# Side-chain changes in a minibinder against a thioesterase

The starting design was a helical, 86-residue minibinder set against a thioesterase domain-containing protein from Pseudomonadota. Every structure and binding effect described here was computed rather than measured.

Target sequence: MDDDLDARIRSGQALSESMGNFRVTGWDAQRKVASATFTVRREYCHTNGTIAQGGFITAWLDAAMAHAVIHDTGHTQTVFSLEIKVSFYEKVGPGEGTVEGRVIRRGKRIAFMEAALYNANGQLAAEATSTGILAPL

Starting design: SREWEEMREELRRTIRKAARKLTNLSEPTQRNFEEQAFAVLDRIYDESRAAGATVEEFKRRAMRPIDNLAGAMAGNGYPDPDSLER

Modelled complex:
Amino acid sequence: MDDDLDARIRSGQALSESMGNFRVTGWDAQRKVASATFTVRREYCHTNGTIAQGGFITAWLDAAMAHAVIHDTGHTQTVFSLEIKVSFYEKVGPGEGTVEGRVIRRGKRIAFMEAALYNANGQLAAEATSTGILAPL
Amino acid sequence: SREWEEMREELRRTIRKAARKLTNLSEPTQRNFEEQAFAVLDRIYDESRAAGATVEEFKRRAMRPIDNLAGAMAGNGYPDPDSLER
């Protein structure tokens, strides 16, 4: 019993650690926004360690949207993404970043979500929209 | 009965331990997880008692959503592969 639970937590924490210590910091139920922080490490970056790869940016945006759905459903459901569209506006360099995920609309089977990511300088550096299938936890 | 209450208290302790291990959540978010998980546990307890289930059936039914939620909250929000079981 404790072994299975501990293994799931360790597996999830290993992923969060590999994504720059991704950490959910809050949930705003009225706006349906989950907030999180992450560290952009140099090994995530190309161009001599200065510009984070789009894949990492996408992963931070995606995680924030998933956590928004978990919170909005009262911790009873999660979401599997069908598609994610990302727009990149500014460079994301090493340092501390933040991301917000929001539930735009949630039906019985499908969630529509958006996310916004801010770089270490506080600039809006990327946004995403996504459609996903709800799944029970 | 005494056996049922002992099992529910054991699962409540398990939930508290899980919440404190979720260090990728802020303390208020850990408390929110704890409270929501307690509500799920109490619902499953009532349903299991009403259905005539055994204490072991109650435990299995309660632990699955707790395990899945803890894994999702610890990581990027996606359930681990075990969440695909019925």

The end of binder helix 1 met target Asp6, Ile9 and Gln13, and the following loop ran along a target strand, pairing with the backbone of its Val24. Helix 2 reached target His75, while helix 3 lay across a surface that included target Met1, Arg8, Ile9, Ile70 and Leu137. Each variant carried a mutation in the best binder design so far, called the parent.

## 1. p.Asn24Tyr

The loop mutation p.Asn24Tyr gave a poorer predicted binder than the starting design. Binder Asn24 had paired backbone to backbone with target Val24, but the variant could not be placed reliably. Tyrosine offers the same backbone groups, so its bulky ring may have disturbed the loop's fit.

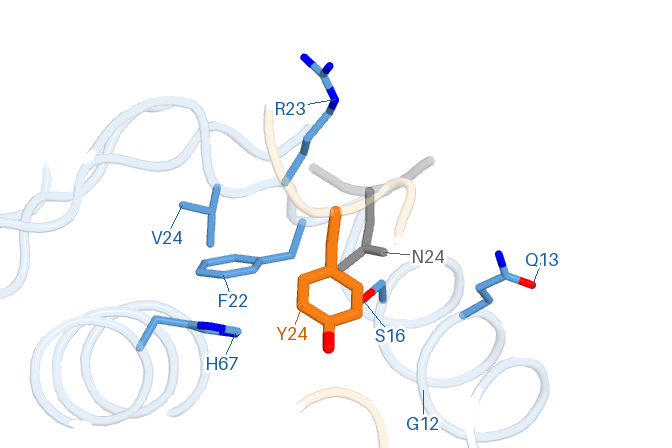
The p.Asn24Tyr site, with the old side chain gray, the new one orange and target residues, including Gln13, Arg23 and Val24, blue. Here and below, any dashes link polar atoms that lie close in one sampled model; the discussion ignores those that don't recur across predictions.

## 2. p.Phe33Arg

In helix 2, p.Phe33Arg was predicted to be damaging. Binder Phe33 had only grazed target His75, and the variant's position on the target was uncertain. So slight a contact did not explain the result; the ring may instead have supported the binder's own fold.

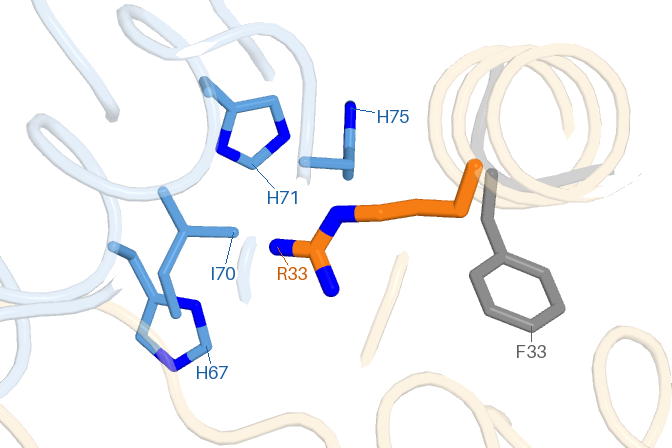
The p.Phe33Arg variant overlaid on the parent's pose, near target His67, Ile70, His71 and His75.

## 3. p.Asn68Asp

With p.Asn68Asp in helix 3, the design was less likely to bind, by the model. Binder Asn68 had hydrogen-bonded to target Arg8 and rested against target Leu137. No dependable complex emerged for the variant. Although aspartate can pair with arginine, its charge may have been unwelcome beside the leucine.

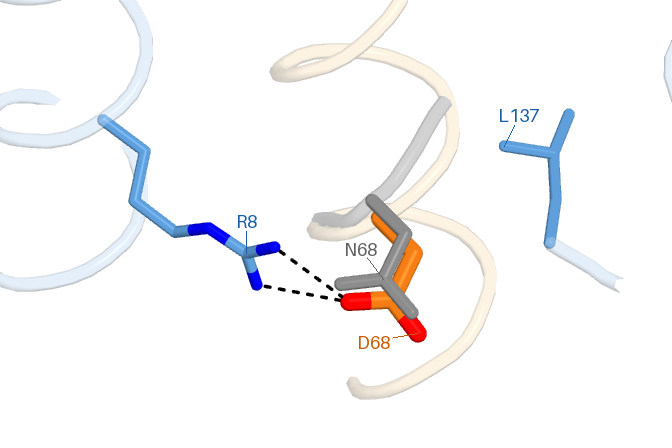
Binder p.Asn68Asp with target Arg8 and Leu137.

## 4. p.Leu25Asp

The mutation p.Leu25Asp was expected to hurt. Leu25, in the binder's strand-pairing loop, had lain against target Val24. The new contacts could not be established, but a carboxylate would plausibly be a poor partner for that nonpolar side chain.

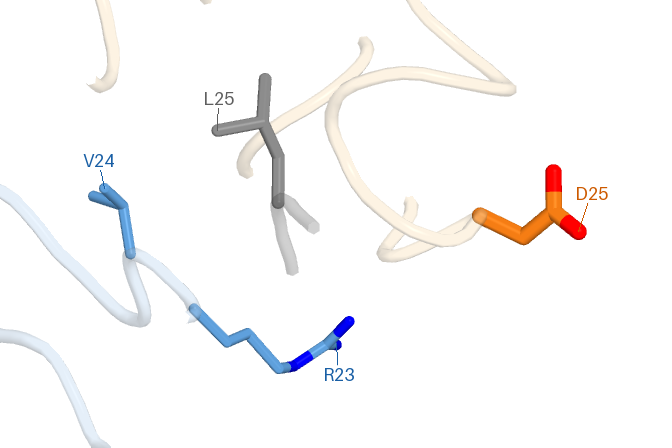
The p.Leu25Asp variant superimposed on the parent's pose, beside target Arg23 and Val24.

## 5. p.Leu25Ile

At the same position, p.Leu25Ile also made a poorer predicted binder, with no trustworthy placement. Isoleucine keeps leucine's size and hydrophobicity but branches closer to the backbone. Together, the two substitutions suggested that the fit near target Val24 depended on leucine's shape and not simply on its nonpolar character.

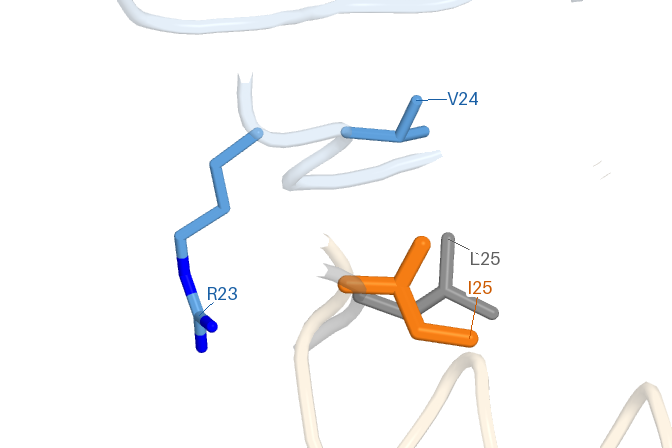
Target Arg23 and Val24 with the p.Leu25Ile variant overlaid on the parent's pose.

## 6. p.Lys21Gln

The model rated p.Lys21Gln, in helix 1, as damaging. Binder Lys21 had formed a salt bridge with target Asp6, leaned on target Ile9 and made a backbone hydrogen bond to target Gln13. The variant's arrangement was unresolved, but neutral glutamine cannot form a salt bridge, making the lost charge a likely cause.

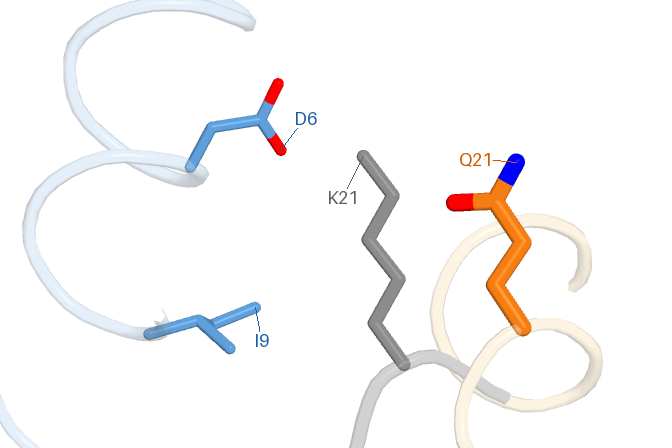
The p.Lys21Gln variant laid over the parent's pose, with target Asp6 and Ile9.

## 7. p.Ser26Leu

The loop variant p.Ser26Leu was less likely to bind, by the model. Binder Ser26 had paired with the backbone of target Val24, and had both touched target Thr25 and hydrogen-bonded to its backbone. Leucine, larger and without a hydroxyl, may have disrupted this close approach, although no reliable structure showed how.

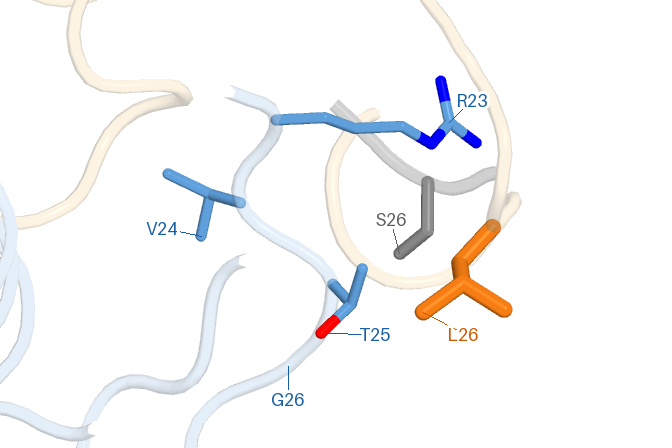
The p.Ser26Leu variant superimposed on the parent's pose, along target Arg23 to Gly26.

## 8. p.Gly75Met

In the loop after helix 3, p.Gly75Met was expected to hurt binding. Binder Gly75 had just brushed target Gly12, and the variant did not dock convincingly. There may have been too little room for methionine, or the loop may have needed glycine's backbone freedom.

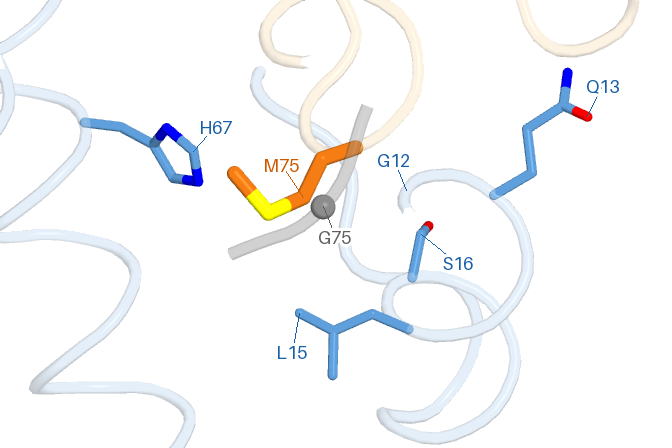
Binder p.Gly75Met among target Gly12, Gln13, Leu15, Ser16 and His67.

## 9. p.Phe33His

A poorer predicted binder also resulted from p.Phe33His. The fate of the faint contact between helix 2 and target His75 was unclear, because the complex was uncertain. Histidine and arginine are both more polar than phenylalanine, so binder position 33 may have needed a hydrophobic side chain.

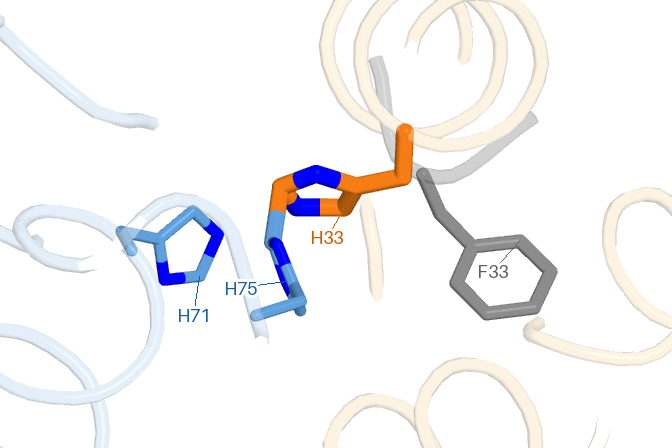
Binder p.Phe33His near target His71 and His75.

## 10. p.Lys59Glu

The charge reversal p.Lys59Glu in helix 3 was predicted to be damaging, and the starting design remained the parent. Binder Lys59 had rested on target Met1, whereas glutamate could not be located with confidence. Repulsion from target Asp2 and Asp4, close by in sequence, was one possible reason.

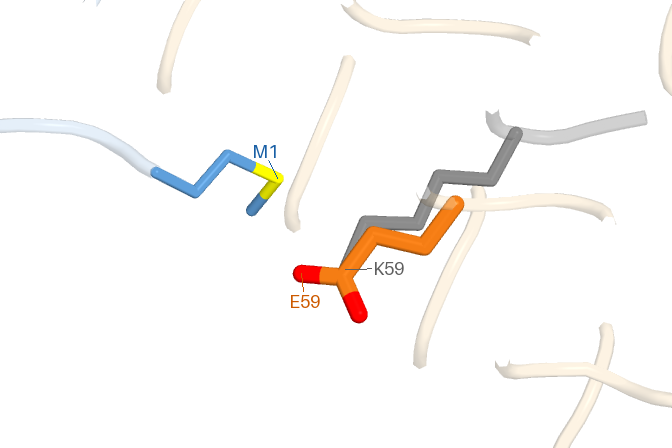
Binder p.Lys59Glu with target Met1.

## 11. p.Pro28Glu

The mutation p.Pro28Glu gave a better predicted binder, which became the parent. Pro28, in binder helix 2, had made no consistent target contact, and Glu28 only skimmed target Thr25, Gly26 and Trp27. However, neighboring binder Thr29 gained a hydrogen bond to the backbone of target Val24. Removing the rigid proline may have let this segment settle against the strand.

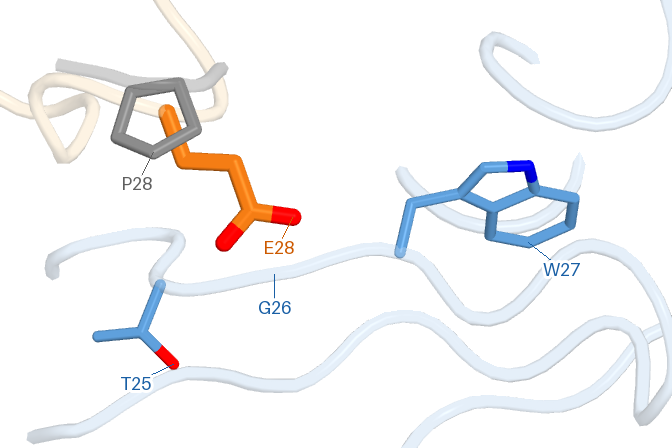
Binder p.Pro28Glu beside target Thr25, Gly26 and Trp27.

## 12. p.Asp67Thr

In helix 3, p.Asp67Thr was predicted to be advantageous and was carried forward. The parent's Asp67 had touched target Leu5; threonine kept that contact and also reached target Asp4 and Arg8. Binder Leu69 additionally met target Leu137. A neutral, methyl-bearing side chain probably suited the target's leucine and nearby aspartate better than another negative charge did.

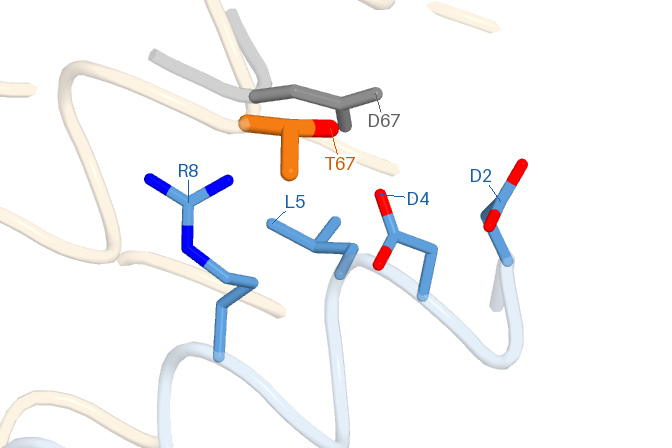
Binder p.Asp67Thr with target Asp2, Asp4, Leu5 and Arg8.

## 13. p.Lys17Val

The helix 1 mutation p.Lys17Val was predicted to be tolerated, without a gain, and was not kept. Valine lay against target Met1 as lysine had, while binder Ala72 replaced binder Leu69 in touching target Leu137. Either side chain apparently supplied enough nonpolar surface for the methionine.

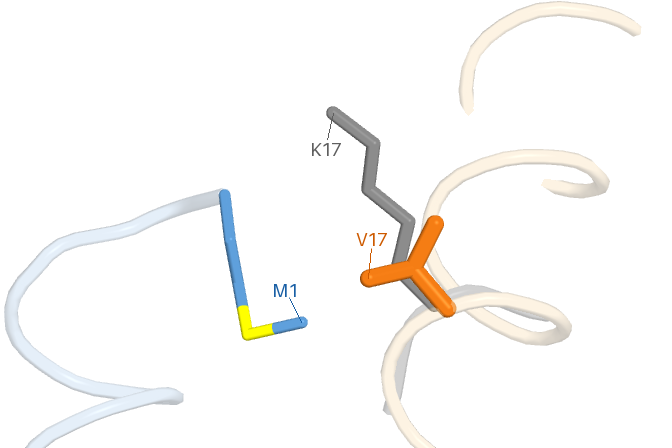
Binder p.Lys17Val next to target Met1.

## 14. p.Pro65Tyr

With p.Pro65Tyr, the design was far more likely to bind, by the model, and became the parent. Binder Pro65 had scarcely reached target Leu137. Tyrosine packed against that leucine and hydrogen-bonded to the backbone of target His75, and binder Ile66 gained contact with target Leu5.

The improvement came even though binder Thr29 lost its hydrogen bond to target Val24 and its contact with target Gly26, and binder Met73 left target His75. A long aromatic side chain with a polar tip seemed well suited to this gap, and removing proline may also have steadied helix 3.

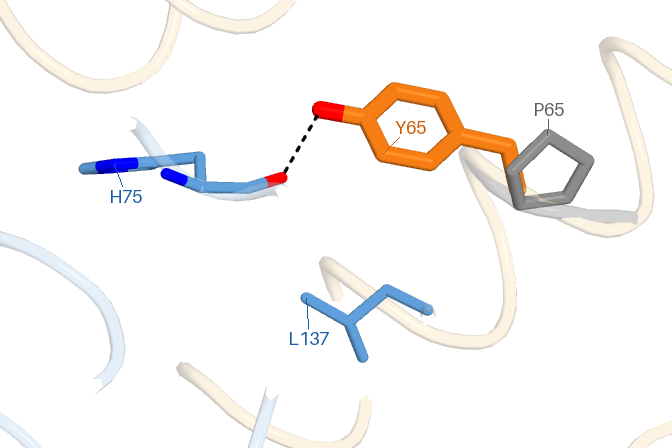
Binder p.Pro65Tyr with target His75 and Leu137.

## 15. p.Lys17Arg

Predicted binding was essentially unchanged by p.Lys17Arg, so the parent stood. Whereas binder Lys17 had touched target Met1, arginine formed salt bridges with target Asp2 and Asp6. Meanwhile, binder Lys21 and Met63 lost contact with target Met1 and Asp2, respectively. These losses may have offset the new charge pairs, which often contribute little when exposed to water.

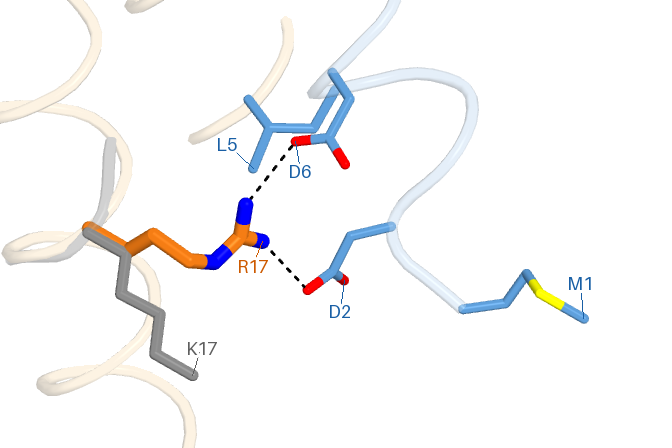
Binder p.Lys17Arg near target Met1, Asp2, Leu5 and Asp6.

## 16. p.Gln36Gly

In helix 2, p.Gln36Gly was expected neither to help nor to hurt, and was set aside. Binder Gln36 had lain against target Gly74 and His75, which glycine hardly reached. In possible compensation, binder Thr29 regained its hydrogen bond to target Val24 and its contact with target Gly26, and binder Asn32 met target His71.

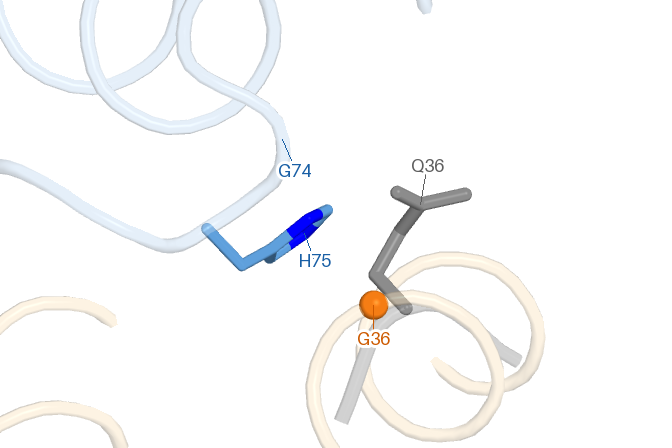
Binder p.Gln36Gly beside target Gly74 and His75.

## 17. p.Tyr78Val

The loop mutation p.Tyr78Val gave about as good a predicted binder as the parent and was not retained. In the parent, Tyr78 had rested on target Phe80; valine instead made a backbone hydrogen bond to target Arg8. The aromatic contact therefore appeared replaceable.

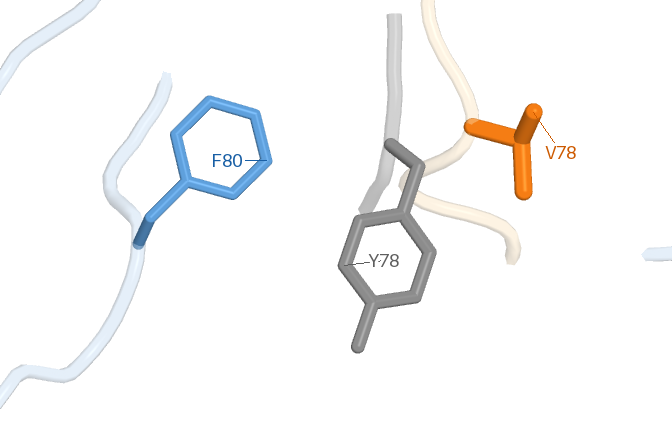
Binder p.Tyr78Val with target Phe80.

## 18. p.Leu22Val

Just after helix 1, p.Leu22Val produced a far poorer predicted binder and was discarded. Valine still touched target Ile9, as leucine had, but its neighbors suffered. Binder Lys21 lost its salt bridge to target Asp6 and its contact with target Met1, and binder Thr23 lost its hydrogen bond to target Gln13.

New contacts from binder Asn24 to target Arg23 and from binder Gln36 to target His75 did not make up the difference. The shorter, β-branched side chain probably shifted the loop away from its polar partners.

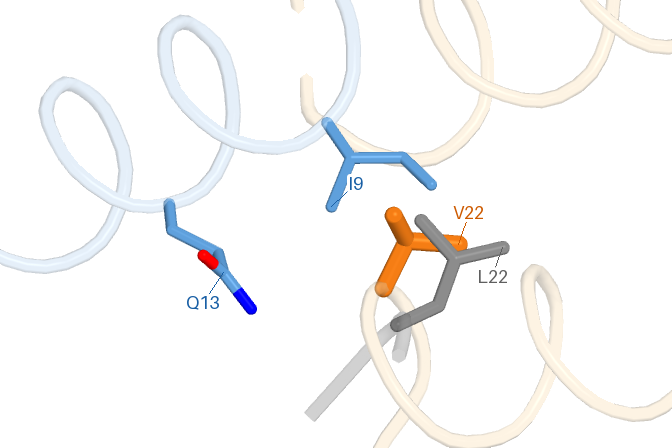
Binder p.Leu22Val near target Ile9 and Gln13.

## The final design and the target's preferences

The best design was variant 14, p.Pro28Glu + p.Pro65Tyr + p.Asp67Thr. It was a far better predicted binder than the start, with a confidently modelled interface.

Final sequence: SREWEEMREELRRTIRKAARKLTNLSEETQRNFEEQAFAVLDRIYDESRAAGATVEEFKRRAMRYITNLAGAMAGNGYPDPDSLER

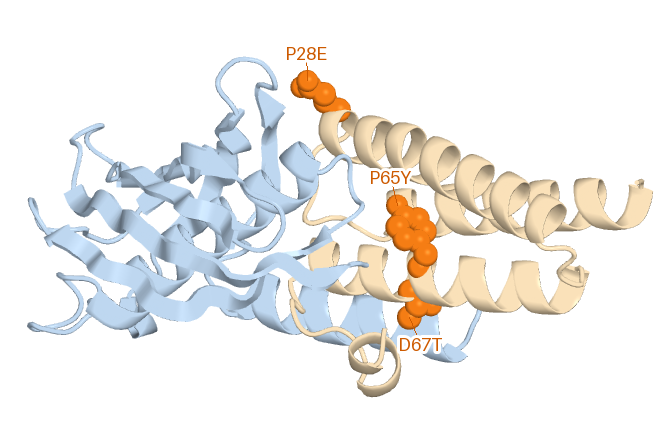
The whole final complex, with the target pale blue, the binder pale orange and the side chains of p.Pro28Glu + p.Pro65Tyr + p.Asp67Thr as orange spheres.

The predictions favored preserving binder residues 21 to 26: a positive Lys21 for target Asp6, Leu22 against target Ile9, and Leu25 against target Val24, flanked by small, polar Asn24 and Ser26 pairing with the target backbone. On helix 3, they favored an aromatic hydrogen-bond donor at position 65, reaching target His75 and Leu137, and a small neutral residue at 67, beside target Leu5. Glutamate was preferred to proline at binder position 28, while positions 17, 36 and 78 accepted the substitutions tried without benefit.

In the binder, the predictions argued against added bulk at 24, 26 and 75, negative charge at 25, 59 and 68, and polar replacements for Phe33. They also disfavored β-branched substitutes for Leu22 and Leu25, where side-chain shape appeared to matter even when hydrophobicity was kept.